# Mutations in an antibody Fv against a LigA-domain protein

The target is an extradiol ring-cleavage dioxygenase LigAB LigA subunit domain-containing protein from Gammaproteobacteria.

Target sequence: MSNYKIDKIVQRIIKETQFREKLLENIDYLKELNLTNEEFNALVKAEPALLSAVGMHPILQMHYMMFRTPEIGIHVSVNDCLAIKNGDYHG

Starting Fv, numbered sequentially along each chain: VH: EVQLVESGGGLVQPGGSLRLSCAASGYTYRAYFINWVRQAPGKGLEWVGRIYLKTGSTQYSGKFKGRFTISADTSKNTAYLQMNSLRAEDTAVYYCARSPAYIETPFDVWGQGTLVTVSS VL: DIQMTQSPSSLSASVGDRVTITCRSSQSIPDLFFFHGLEWYQQKPGKAPKLLIYKASSLQSGVPSRFSGSGSGTDFTLTISSLQPEDFATYYCFQFLNSRGTFGQGTKVEIK

The two are predicted to dock like this:
């Protein structure tokens, strides 16, 4: 299931420096984007199950999770990145 | 007018310690990395490590075996490189460089470097 | 630990020559949407490095169009189509993967 609006938000994060920096500073700016409560919660929590449930494309899910936790960086597979977010990886 | 200025370099004996500073000005946004990159005289560039200023998370090259520690004081927009158990091979110009928080990790702003000399 | 090997280590060329520098990675650099970890830097004596190319082939703003980058996987190339006197410098490739950054050893370009 795909969600054009959600995927477009991620594409803007990738392409538009000012939009990206605004969200990096304060994720609550997502409230200005006419999201459902489920979409907003998924983007704020940045958990793979929630992102999938709102229809984000798997490749864009990896981009979004790296945007939210950039210190993790690019790793050898998408599954490894998703597993990091699904587990107790805080810290 | 973003600028990075390194300081704290100097002469130190083997086994000694030194703390370098990287002060950022013209920029208060904290969602970026400060990287430390060094260059021994006549040699190539070597990435030492980085800190994400928003969270304090650090990452290091494995070459230093925990002898170097990166930290920051976000109220001063300053990153630090604490170097312990210094060796002659740590003699280098140490640069700090900013990189974006996401996607491309180009070093878009560099300081001018500070020289560390480890000599008996 | 990813190793980045540049070739040649040094070269001499005349103004107007086409110069090609290669960089080989010990691991394949992933080609994910909107990501590319390979960069090229220029460093002149006594100066901090300057970004030329990012994402393997994207030219940084303010960099002359005679510079270009190409490649994917493990093999990457920086090309200077018509060498100029101000291009005397050392060139480095760089990547960031697995929470670690690595520079190539550098290629010194000397103008005859």
């Amino acid at each position: 299931m795909s969600n054009y609006k959600i995927d477009k938000i991620v594409q803007r994060i990738i392409k538009e420096t000012q939009f990206r920096e605004k969200l990096l500073e304060n994720i609550d700016y997502l409230k200005e984007l006419n999201l459902t409560n489920e979409e907003f919660n998924a983007l704020v929590k940045a958990e793979p199950a929630l992102l999938s449930a709102v229809g984000m494309h798997p490749i864009l899910q990896m981009h979004y999770m790296m945007f939210r936790t950039p210190e993790i960086g690019i790793h050898v597979s998408v599954n490894d990145c998703l597993a990091i977010k699904n587990g107790d990886y805080h810290g | 007018e973003v600028q990075l200025v390194e300081s704290g370099g100097g002469l130190v004996q083997p086994g000694g310690s030194l703390r370098l500073s990287c002060a950022a000005s013209g920029y208060t946004y904290r969602a970026y990395f400060i990287n430390w990159v060094r260059q021994a005289p006549g040699k190539g560039l070597e990435w030492v490590g980085r800190i994400y200023l928003k969270t304090g998370s650090t990452q290091y090259s494995g070459k230093f075996k925990g002898r170097f520690t990166i930290s920051a004081d976000t109220s001063k927009n300053t990153a630090y490189l604490q170097m312990n158990s210094l060796r002659a091979e740590d003699t280098a110009v140490y640069y700090c460089a900013r990189s974006p928080a996401y996607i491309e990790t180009p070093f878009d702003v560099w300081g001018q470097g500070t020289l560390v000399t480890v000599s008996s | 630990d990813i190793q980045m090997t540049q070739s040649p280590s040094s070269l001499s060329a005349s103004v107007g020559d086409r110069v090609t520098i290669t960089c080989r990675s010990s691991q394949s650099i992933p080609d994910l949407f909107f990501f590319h970890g390979l960069e090229w830097y220029q460093q002149k004596p006594g100066k901090a490095p300057k970004l030329l190319i990012y994402k393997a082939s994207s030219l940084q703003s303010g960099v002359p169009s005679r510079f270009s980058g190409s490649g994917s996987g493990t093999d990457f190339t920086l090309t200077i189509s018509s060498l100029q006197p101000e291009d005397f410098a050392t060139y480095y490739c760089f990547q960031f993967l697995n929470s670690r950054g690595t520079f190539g050893q550098g290629t010194k370009v000397e103008i005859k």

All structures and binding effects are computational predictions, not experimental measurements.

## Step 1: heavy-chain p.Ser57Leu

Heavy-chain p.Ser57Leu, in CDR-H2, ranks lower than the starting design, which remains the parent. The mutation trades a small hydroxyl for a branched hydrocarbon, but neither design has a reliable pose, so contacts cannot explain the loss.

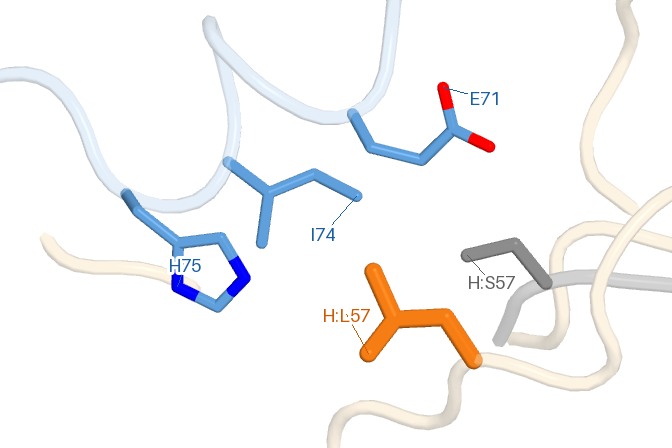
Heavy-chain p.Ser57Leu, with the old side chain gray, the new one orange, and target Glu71, Ile74 and His75 blue. Throughout, dashed lines are the polar contacts of just the one model drawn; only those that persist from model to model count as bonds in the text.

## Step 2: heavy-chain p.Ser57Tyr

With heavy-chain p.Ser57Tyr, computed binding goes down. Tyrosine retains a hydroxyl but carries it on a large ring, and the pose remains uncertain. Together with the leucine result, this suggests that the position prefers a small residue.

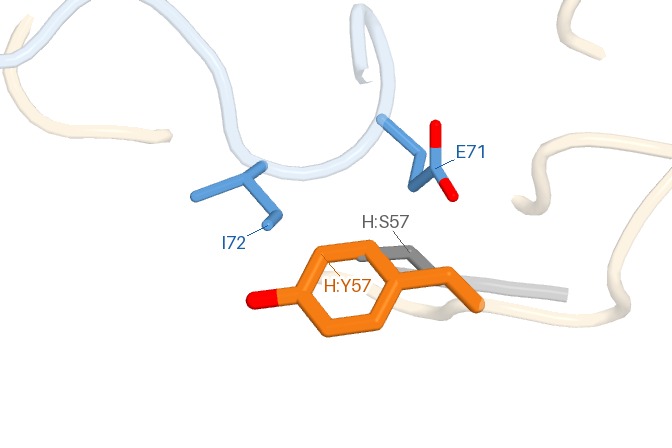
Heavy-chain p.Ser57Tyr with target Glu71 and Ile72.

## Step 3: light-chain p.Leu32Phe/p.Leu97His

The light-chain pair p.Leu32Phe/p.Leu97His underperforms in silico. It brings an aromatic ring into CDR-L1 and a polar imidazole into CDR-L3. No dependable interface emerges, and the two effects cannot be separated.

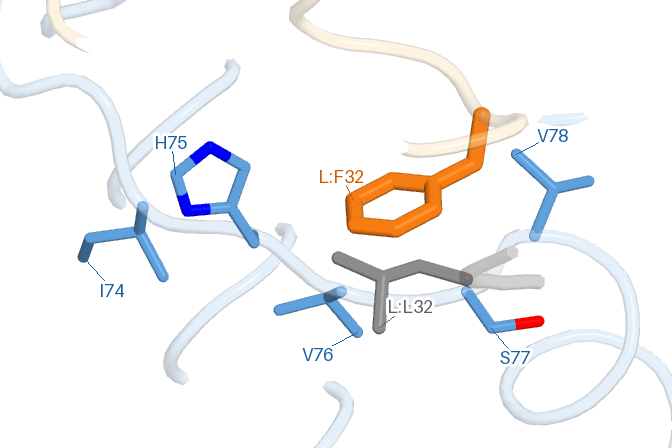
Light-chain p.Leu32Phe, binders superposed, with target Ile74, His75, Val76, Ser77 and Val78.

## Step 4: light-chain p.Phe33Tyr

Light-chain p.Phe33Tyr, in CDR-L1, reduces predicted binding. The added hydroxyl would be costly to bury without a partner, but the placement of both designs is too uncertain to tell whether that happens.

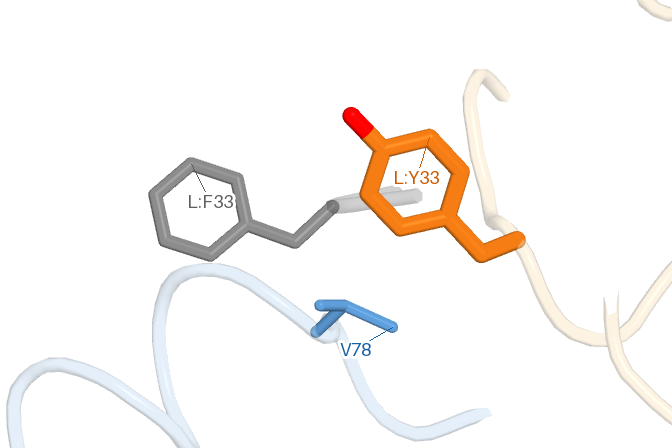
Light-chain p.Phe33Tyr, binders superposed, with target Val78.

## Step 5: light-chain p.Phe33Ala/p.Phe35Leu/p.Leu97His

Combining light-chain p.Phe33Ala/p.Phe35Leu/p.Leu97His gives a design that ranks lower, so the starting sequence is still the parent. CDR-L1 loses two aromatic rings and CDR-L3 becomes more polar. Without a settled pose, the decline cannot be traced to any contact.

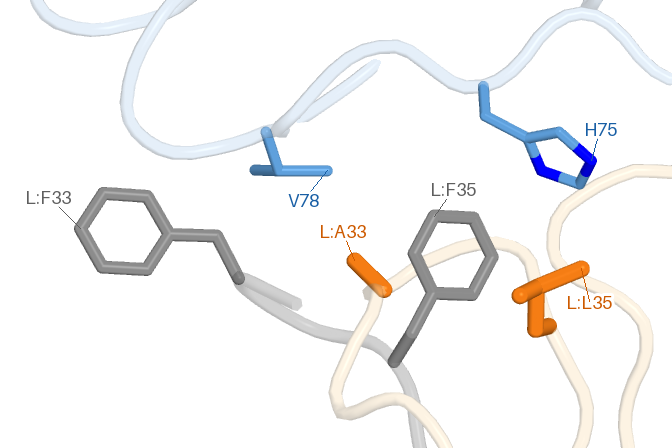
Light-chain p.Phe33Ala/p.Phe35Leu, binders superposed, with target His75 and Val78.

## Step 6: heavy-chain p.Thr55Ser/p.Pro100Arg

With heavy-chain p.Thr55Ser/p.Pro100Arg, computed binding goes up, and this design becomes the parent. A defined pose now appears. Heavy-chain Arg100, in CDR-H3, forms a salt bridge with Glu21 on a target helix, while heavy-chain Ser55, in CDR-H2, only grazes Glu71 on a target loop.

Pairing a long, positive side chain with a carboxylate is a plausible source of the gain, and removing proline may also free the loop's backbone. Neither mutation is tested alone, however, so the credit belongs to the pair.

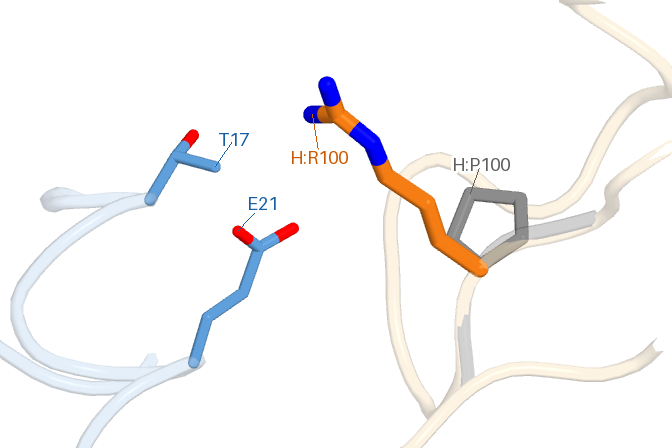
Heavy-chain p.Pro100Arg with target Thr17 and Glu21.

## Step 7: heavy-chain p.Ile103Pro and light-chain p.Phe33Val/p.Asn98Asp

Heavy-chain p.Ile103Pro with light-chain p.Phe33Val/p.Asn98Asp leaves predicted binding essentially unchanged, and the parent is kept. In CDR-H3, Ile103 lies against target Ile14 and Arg20, whereas proline retains only Arg20. Light-chain Val33 loses the phenylalanine's contact with target Ile14. In CDR-L3, Asp98 preserves the backbone hydrogen bond to target Ile74 and adds bonds to target His75 and the Val76 backbone.

The pose also shifts. Heavy-chain Ser55 and light-chain Ser99 gain hydrogen bonds with target Glu71, and light-chain Phe34 meets target Met62. Meanwhile, heavy-chain Arg30 and Lys54 lose their bonds to target Glu25, and the heavy-chain Arg100 salt bridge breaks. Gains mostly along the target loop appear to offset losses on the helices.

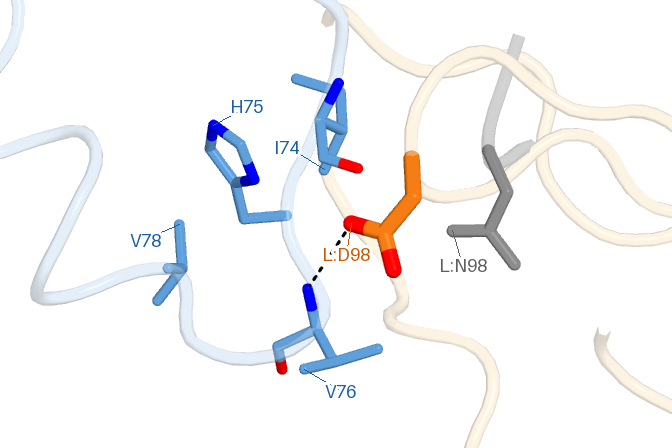
Light-chain p.Asn98Asp with target Ile74, His75, Val76 and Val78.

## Step 8: light-chain p.Leu32Phe

On its own, light-chain p.Leu32Phe underperforms the parent in silico. The leucine only brushes target Ile74, and with phenylalanine the complex is no longer well defined. The larger, rigid ring may be hard to accommodate in CDR-L1 as it stands.

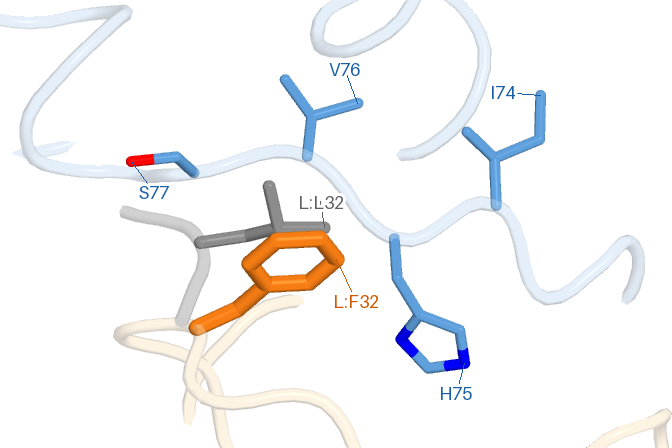
Light-chain p.Leu32Phe with target Ile74, His75, Val76 and Ser77.

## Step 9: light-chain p.Leu97His

When light-chain p.Leu97His is made alone, predicted binding is reduced. The parent's leucine rests against target Ile74, whereas the histidine variant cannot be placed reliably. In this pose, a polar ring is probably a poor substitute in a contact between aliphatic side chains.

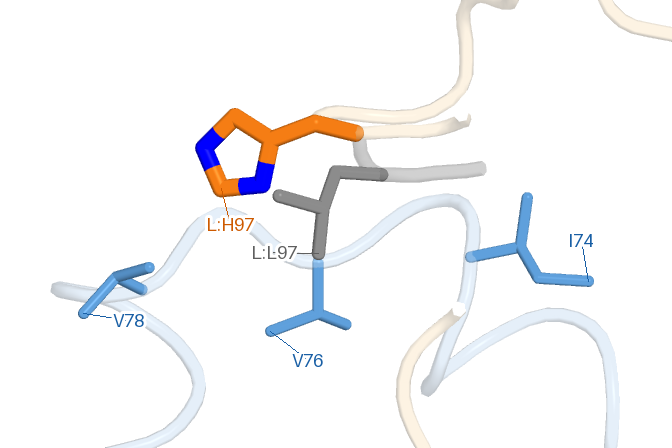
Light-chain p.Leu97His with target Ile74, Val76 and Val78.

## Step 10: heavy-chain p.Ser55Lys and light-chain p.Leu97Tyr/p.Asn98Thr

The design carrying heavy-chain p.Ser55Lys and light-chain p.Leu97Tyr/p.Asn98Thr ranks lower. Lysine might seem a good match for nearby target Glu71, but the light-chain mutations alter residues that hold target Ile74, Leu97 by packing and Asn98 through its backbone. The resulting pose is uncertain, leaving the responsible mutation unidentified.

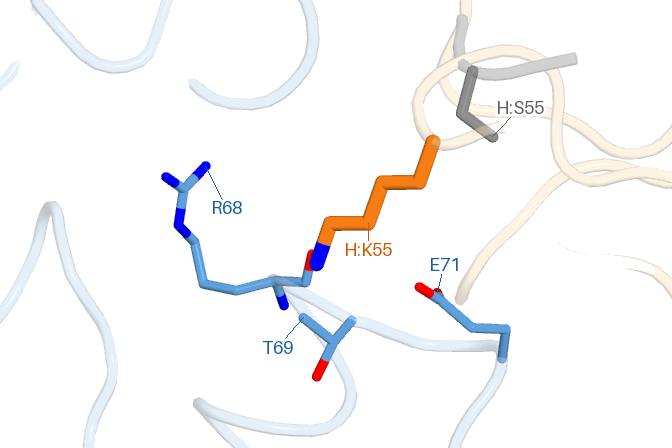
Heavy-chain p.Ser55Lys with target Arg68, Thr69 and Glu71.

## Step 11: heavy-chain p.Tyr32His

After heavy-chain p.Tyr32His, in CDR-H1, computed binding goes down sharply. The tyrosine has no persistent target contact, yet the variant lacks a dependable pose. Direct contacts do not explain this, though the ring may help shape the binding loops in this parent.

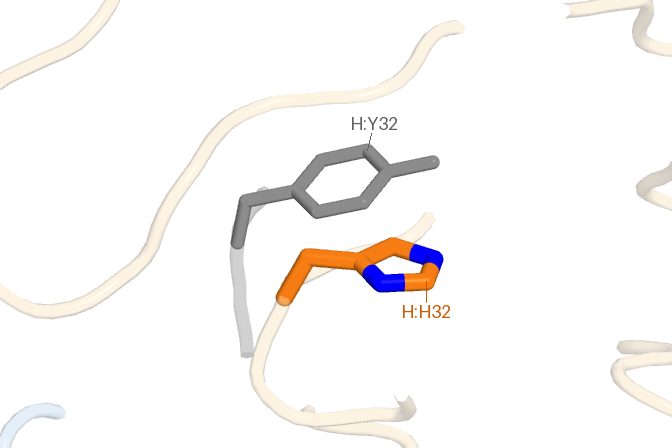
Heavy-chain p.Tyr32His, with no target residue near enough to be drawn.

## Step 12: heavy-chain p.Ala31His and light-chain p.Asn98Tyr

Heavy-chain p.Ala31His together with light-chain p.Asn98Tyr underperforms in silico. In the parent, Ala31 of CDR-H1 sits against target Leu24 and bonds through its backbone to target Glu25, while light-chain Asn98 pairs with the target Ile74 backbone. Such bonds require a close approach that bulky rings could obstruct, although the variant offers no reliable structure to confirm it.

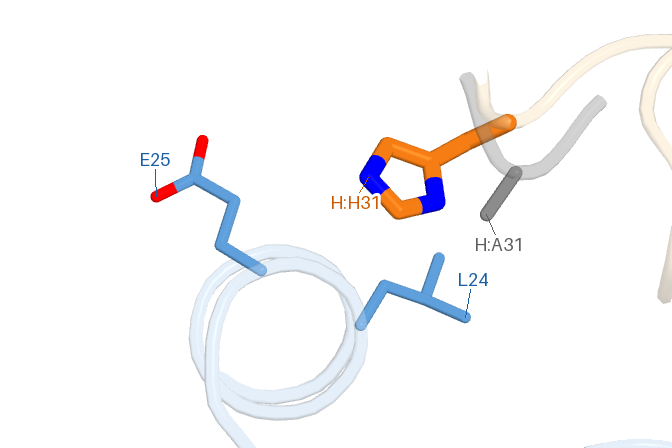
Heavy-chain p.Ala31His with target Leu24 and Glu25.

## Step 13: heavy-chain p.Ser55Gly and light-chain p.Leu32Ile

Pairing heavy-chain p.Ser55Gly with light-chain p.Leu32Ile greatly reduces predicted binding. The original residues make only marginal contact, with target Glu71 and Ile74 respectively, which hardly accounts for the loss of a defined pose. Glycine's flexibility or isoleucine's branching next to the backbone may alter loop shape.

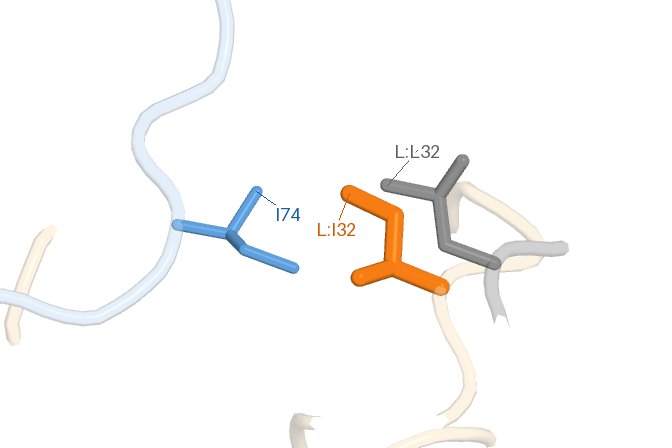
Light-chain p.Leu32Ile, binders superposed, with target Ile74.

## Step 14: heavy-chain p.Ala31Asn/p.Lys54Tyr/p.Ala101Phe

Heavy-chain p.Ala31Asn/p.Lys54Tyr/p.Ala101Phe ranks far lower, leaving the step 6 design as the parent. There, heavy-chain Ala31 fits against target Leu24, Lys54 of CDR-H2 hydrogen-bonds to the target Glu25 backbone, and Ala101 of CDR-H3 rests on target Pro70. The variant has no trustworthy pose. Enlarging both alanines could crowd the interface, and replacing lysine removes a flexible donor, but these effects are not separated.

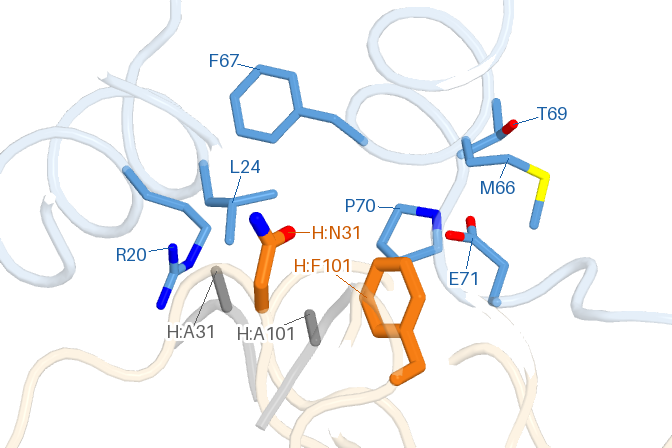
Heavy-chain p.Ala31Asn/p.Ala101Phe, binders superposed, with target residues including Arg20, Leu24, Phe67 and Pro70.

## Step 15: light-chain p.Pro30Phe/p.Leu32Phe/p.Phe33Ala

Light-chain p.Pro30Phe/p.Leu32Phe/p.Phe33Ala ranks far higher and becomes the parent. Where light-chain Leu32 merely skims target Ile74, Phe32 nestles against target Met62 and Cys81, sulfur-containing side chains that suit an aromatic ring, and forms a backbone-to-backbone hydrogen bond with target Val76. Light-chain position 33 exchanges phenylalanine's contact with target Ile14 for alanine's with Ile74. Light-chain Phe30 just reaches target Ser77, where proline has no lasting contact.

The pose shifts as well. Heavy-chain Tyr102 gains packing and a backbone hydrogen bond with target Ile74, and heavy-chain Ser55 bonds to target Glu71. Heavy-chain Ala101, Ile103 and Glu104 release target Pro70, Ile14 and Thr17, respectively.

Light-chain p.Leu32Phe alone underperforms on the same parent in step 8, so its value appears to depend on its neighbors. Removing the proline or the adjacent ring may let CDR-L1 seat the new phenylalanine.

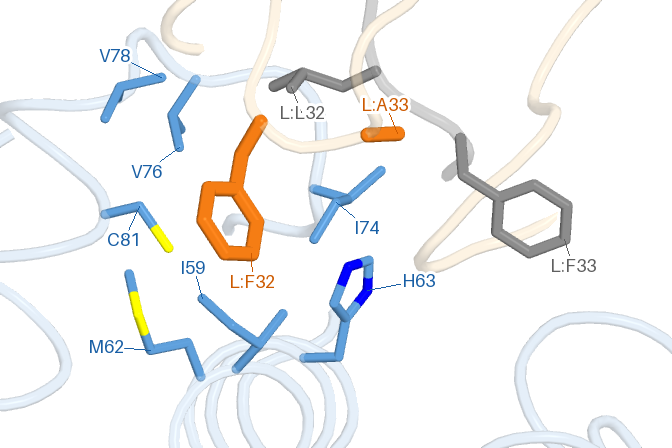
Light-chain p.Leu32Phe/p.Phe33Ala, binders superposed, with target residues including Met62, Ile74, Val76 and Cys81.

## Step 16: heavy-chain p.Arg30Asn/p.Ser57Leu/p.Arg100Lys

With heavy-chain p.Arg30Asn/p.Ser57Leu/p.Arg100Lys, computed binding goes down steeply, and the parent is retained. Each position has a target partner beforehand: the heavy-chain Arg30 backbone in CDR-H1 bonds to target Glu25, heavy-chain Ser57 touches target Glu71, and heavy-chain Arg100 pairs with target Glu21. Afterward the pose is unresolved. Lysine keeps the charge but lacks arginine's broad hydrogen-bonding group, and leucine at position 57 is already unfavorable in step 1. Any of the three mutations may contribute.

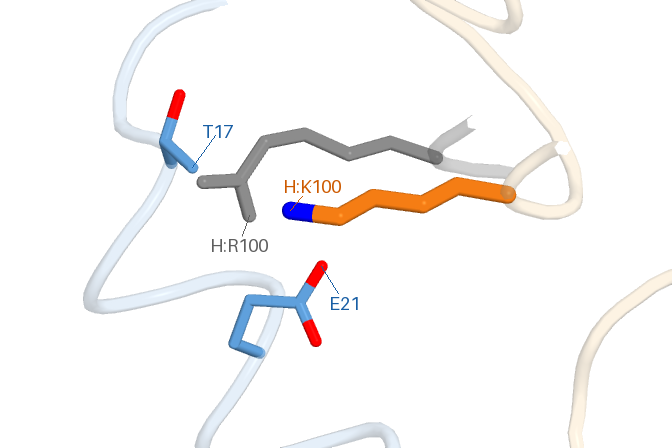
Heavy-chain p.Arg100Lys with target Thr17 and Glu21.

## Step 17: heavy-chain p.Tyr32His

On the current parent, heavy-chain p.Tyr32His improves predicted binding and is carried forward. Tyrosine has no stable target partner, whereas histidine hydrogen-bonds to target Glu21, the carboxylate also engaged by heavy-chain Arg100. The same mutation is strongly unfavorable in step 11. The intervening shift in pose may have put the shorter imidazole in a position to donate this bond.

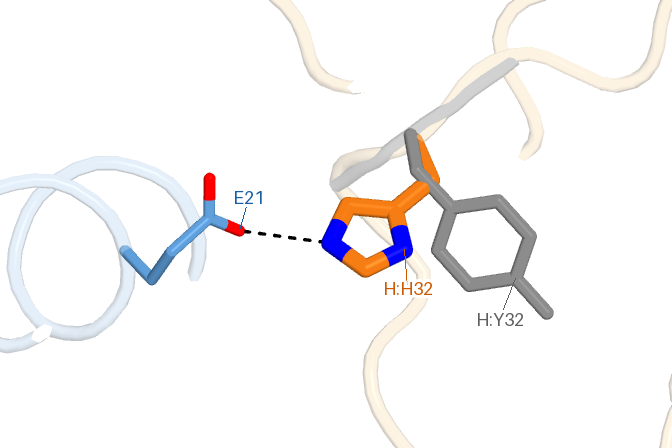
Heavy-chain p.Tyr32His with target Glu21.

## Step 18: light-chain p.Leu97His

Light-chain p.Leu97His outperforms the parent in silico and is kept. Leucine here contacts target His75 and Val76, and histidine retains only Val76. Elsewhere, light-chain Phe32 gains target Met66, while heavy-chain Arg100 loses its packing against target Thr17.

The histidine's own contacts do not explain the gain, which may come indirectly from better seating of CDR-L1. Unlike in step 9, the leucine being replaced no longer lies against target Ile74, which could make it easier to give up.

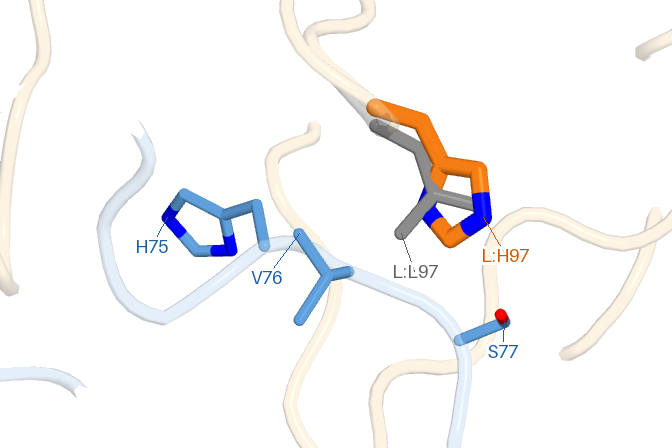
Light-chain p.Leu97His with target His75, Val76 and Ser77.

## The resulting design and what the predictions favor

The step 18 design is the best overall and ranks far higher than the start. It carries heavy-chain p.Tyr32His/p.Thr55Ser/p.Pro100Arg and light-chain p.Pro30Phe/p.Leu32Phe/p.Phe33Ala/p.Leu97His.

Final sequence: VH: EVQLVESGGGLVQPGGSLRLSCAASGYTYRAHFINWVRQAPGKGLEWVGRIYLKSGSTQYSGKFKGRFTISADTSKNTAYLQMNSLRAEDTAVYYCARSRAYIETPFDVWGQGTLVTVSS VL: DIQMTQSPSSLSASVGDRVTITCRSSQSIFDFAFFHGLEWYQQKPGKAPKLLIYKASSLQSGVPSRFSGSGSGTDFTLTISSLQPEDFATYYCFQFHNSRGTFGQGTKVEIK

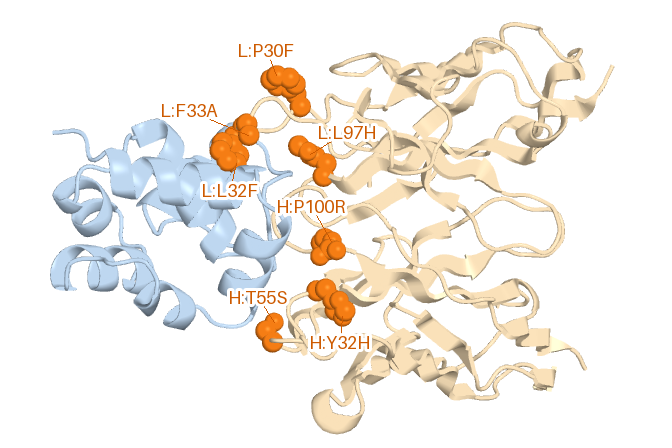
The final complex, with the target pale blue, the binder pale orange and side chains differing from the start as orange spheres.

The predictions favor aromatic rings on the target's largely hydrophobic surface, supported by backbone pairing along its loop. Light-chain Phe32, beside a small Ala33, contacts target Met62, His63, Met66, Ile74, Val78 and Cys81. Heavy-chain Tyr102 covers target Arg20, Met66, Phe67 and Ile74. The backbones of heavy-chain Tyr102, light-chain Asn98 and light-chain Phe32 pair with target Ile74, His75 and Val76, respectively.

On the target's charged helical surface, they favor complementary charges: heavy-chain Arg100 for target Glu21 and heavy-chain Glu104 for target Arg20. Histidine is preferred at heavy-chain position 32 in this setting, although its bond to target Glu21 is not among the final design's contacts. Heavy-chain Arg30, Ala31 and Lys54 hold the region of target Leu24 and Glu25, while heavy-chain Phe33 and CDR-H2, including its small Ser55 and Ser57, surround target Glu71.

The predictions disfavor bulk at heavy-chain position 57 and, on the weaker evidence of combined mutations, enlarging heavy-chain Ala31 or Ala101 or replacing heavy-chain Ser55 or Arg100. They also argue against transferring mutations without their context: light-chain Phe32, light-chain His97 and heavy-chain His32 appear in higher-ranking designs only with the remodeled CDR-L1.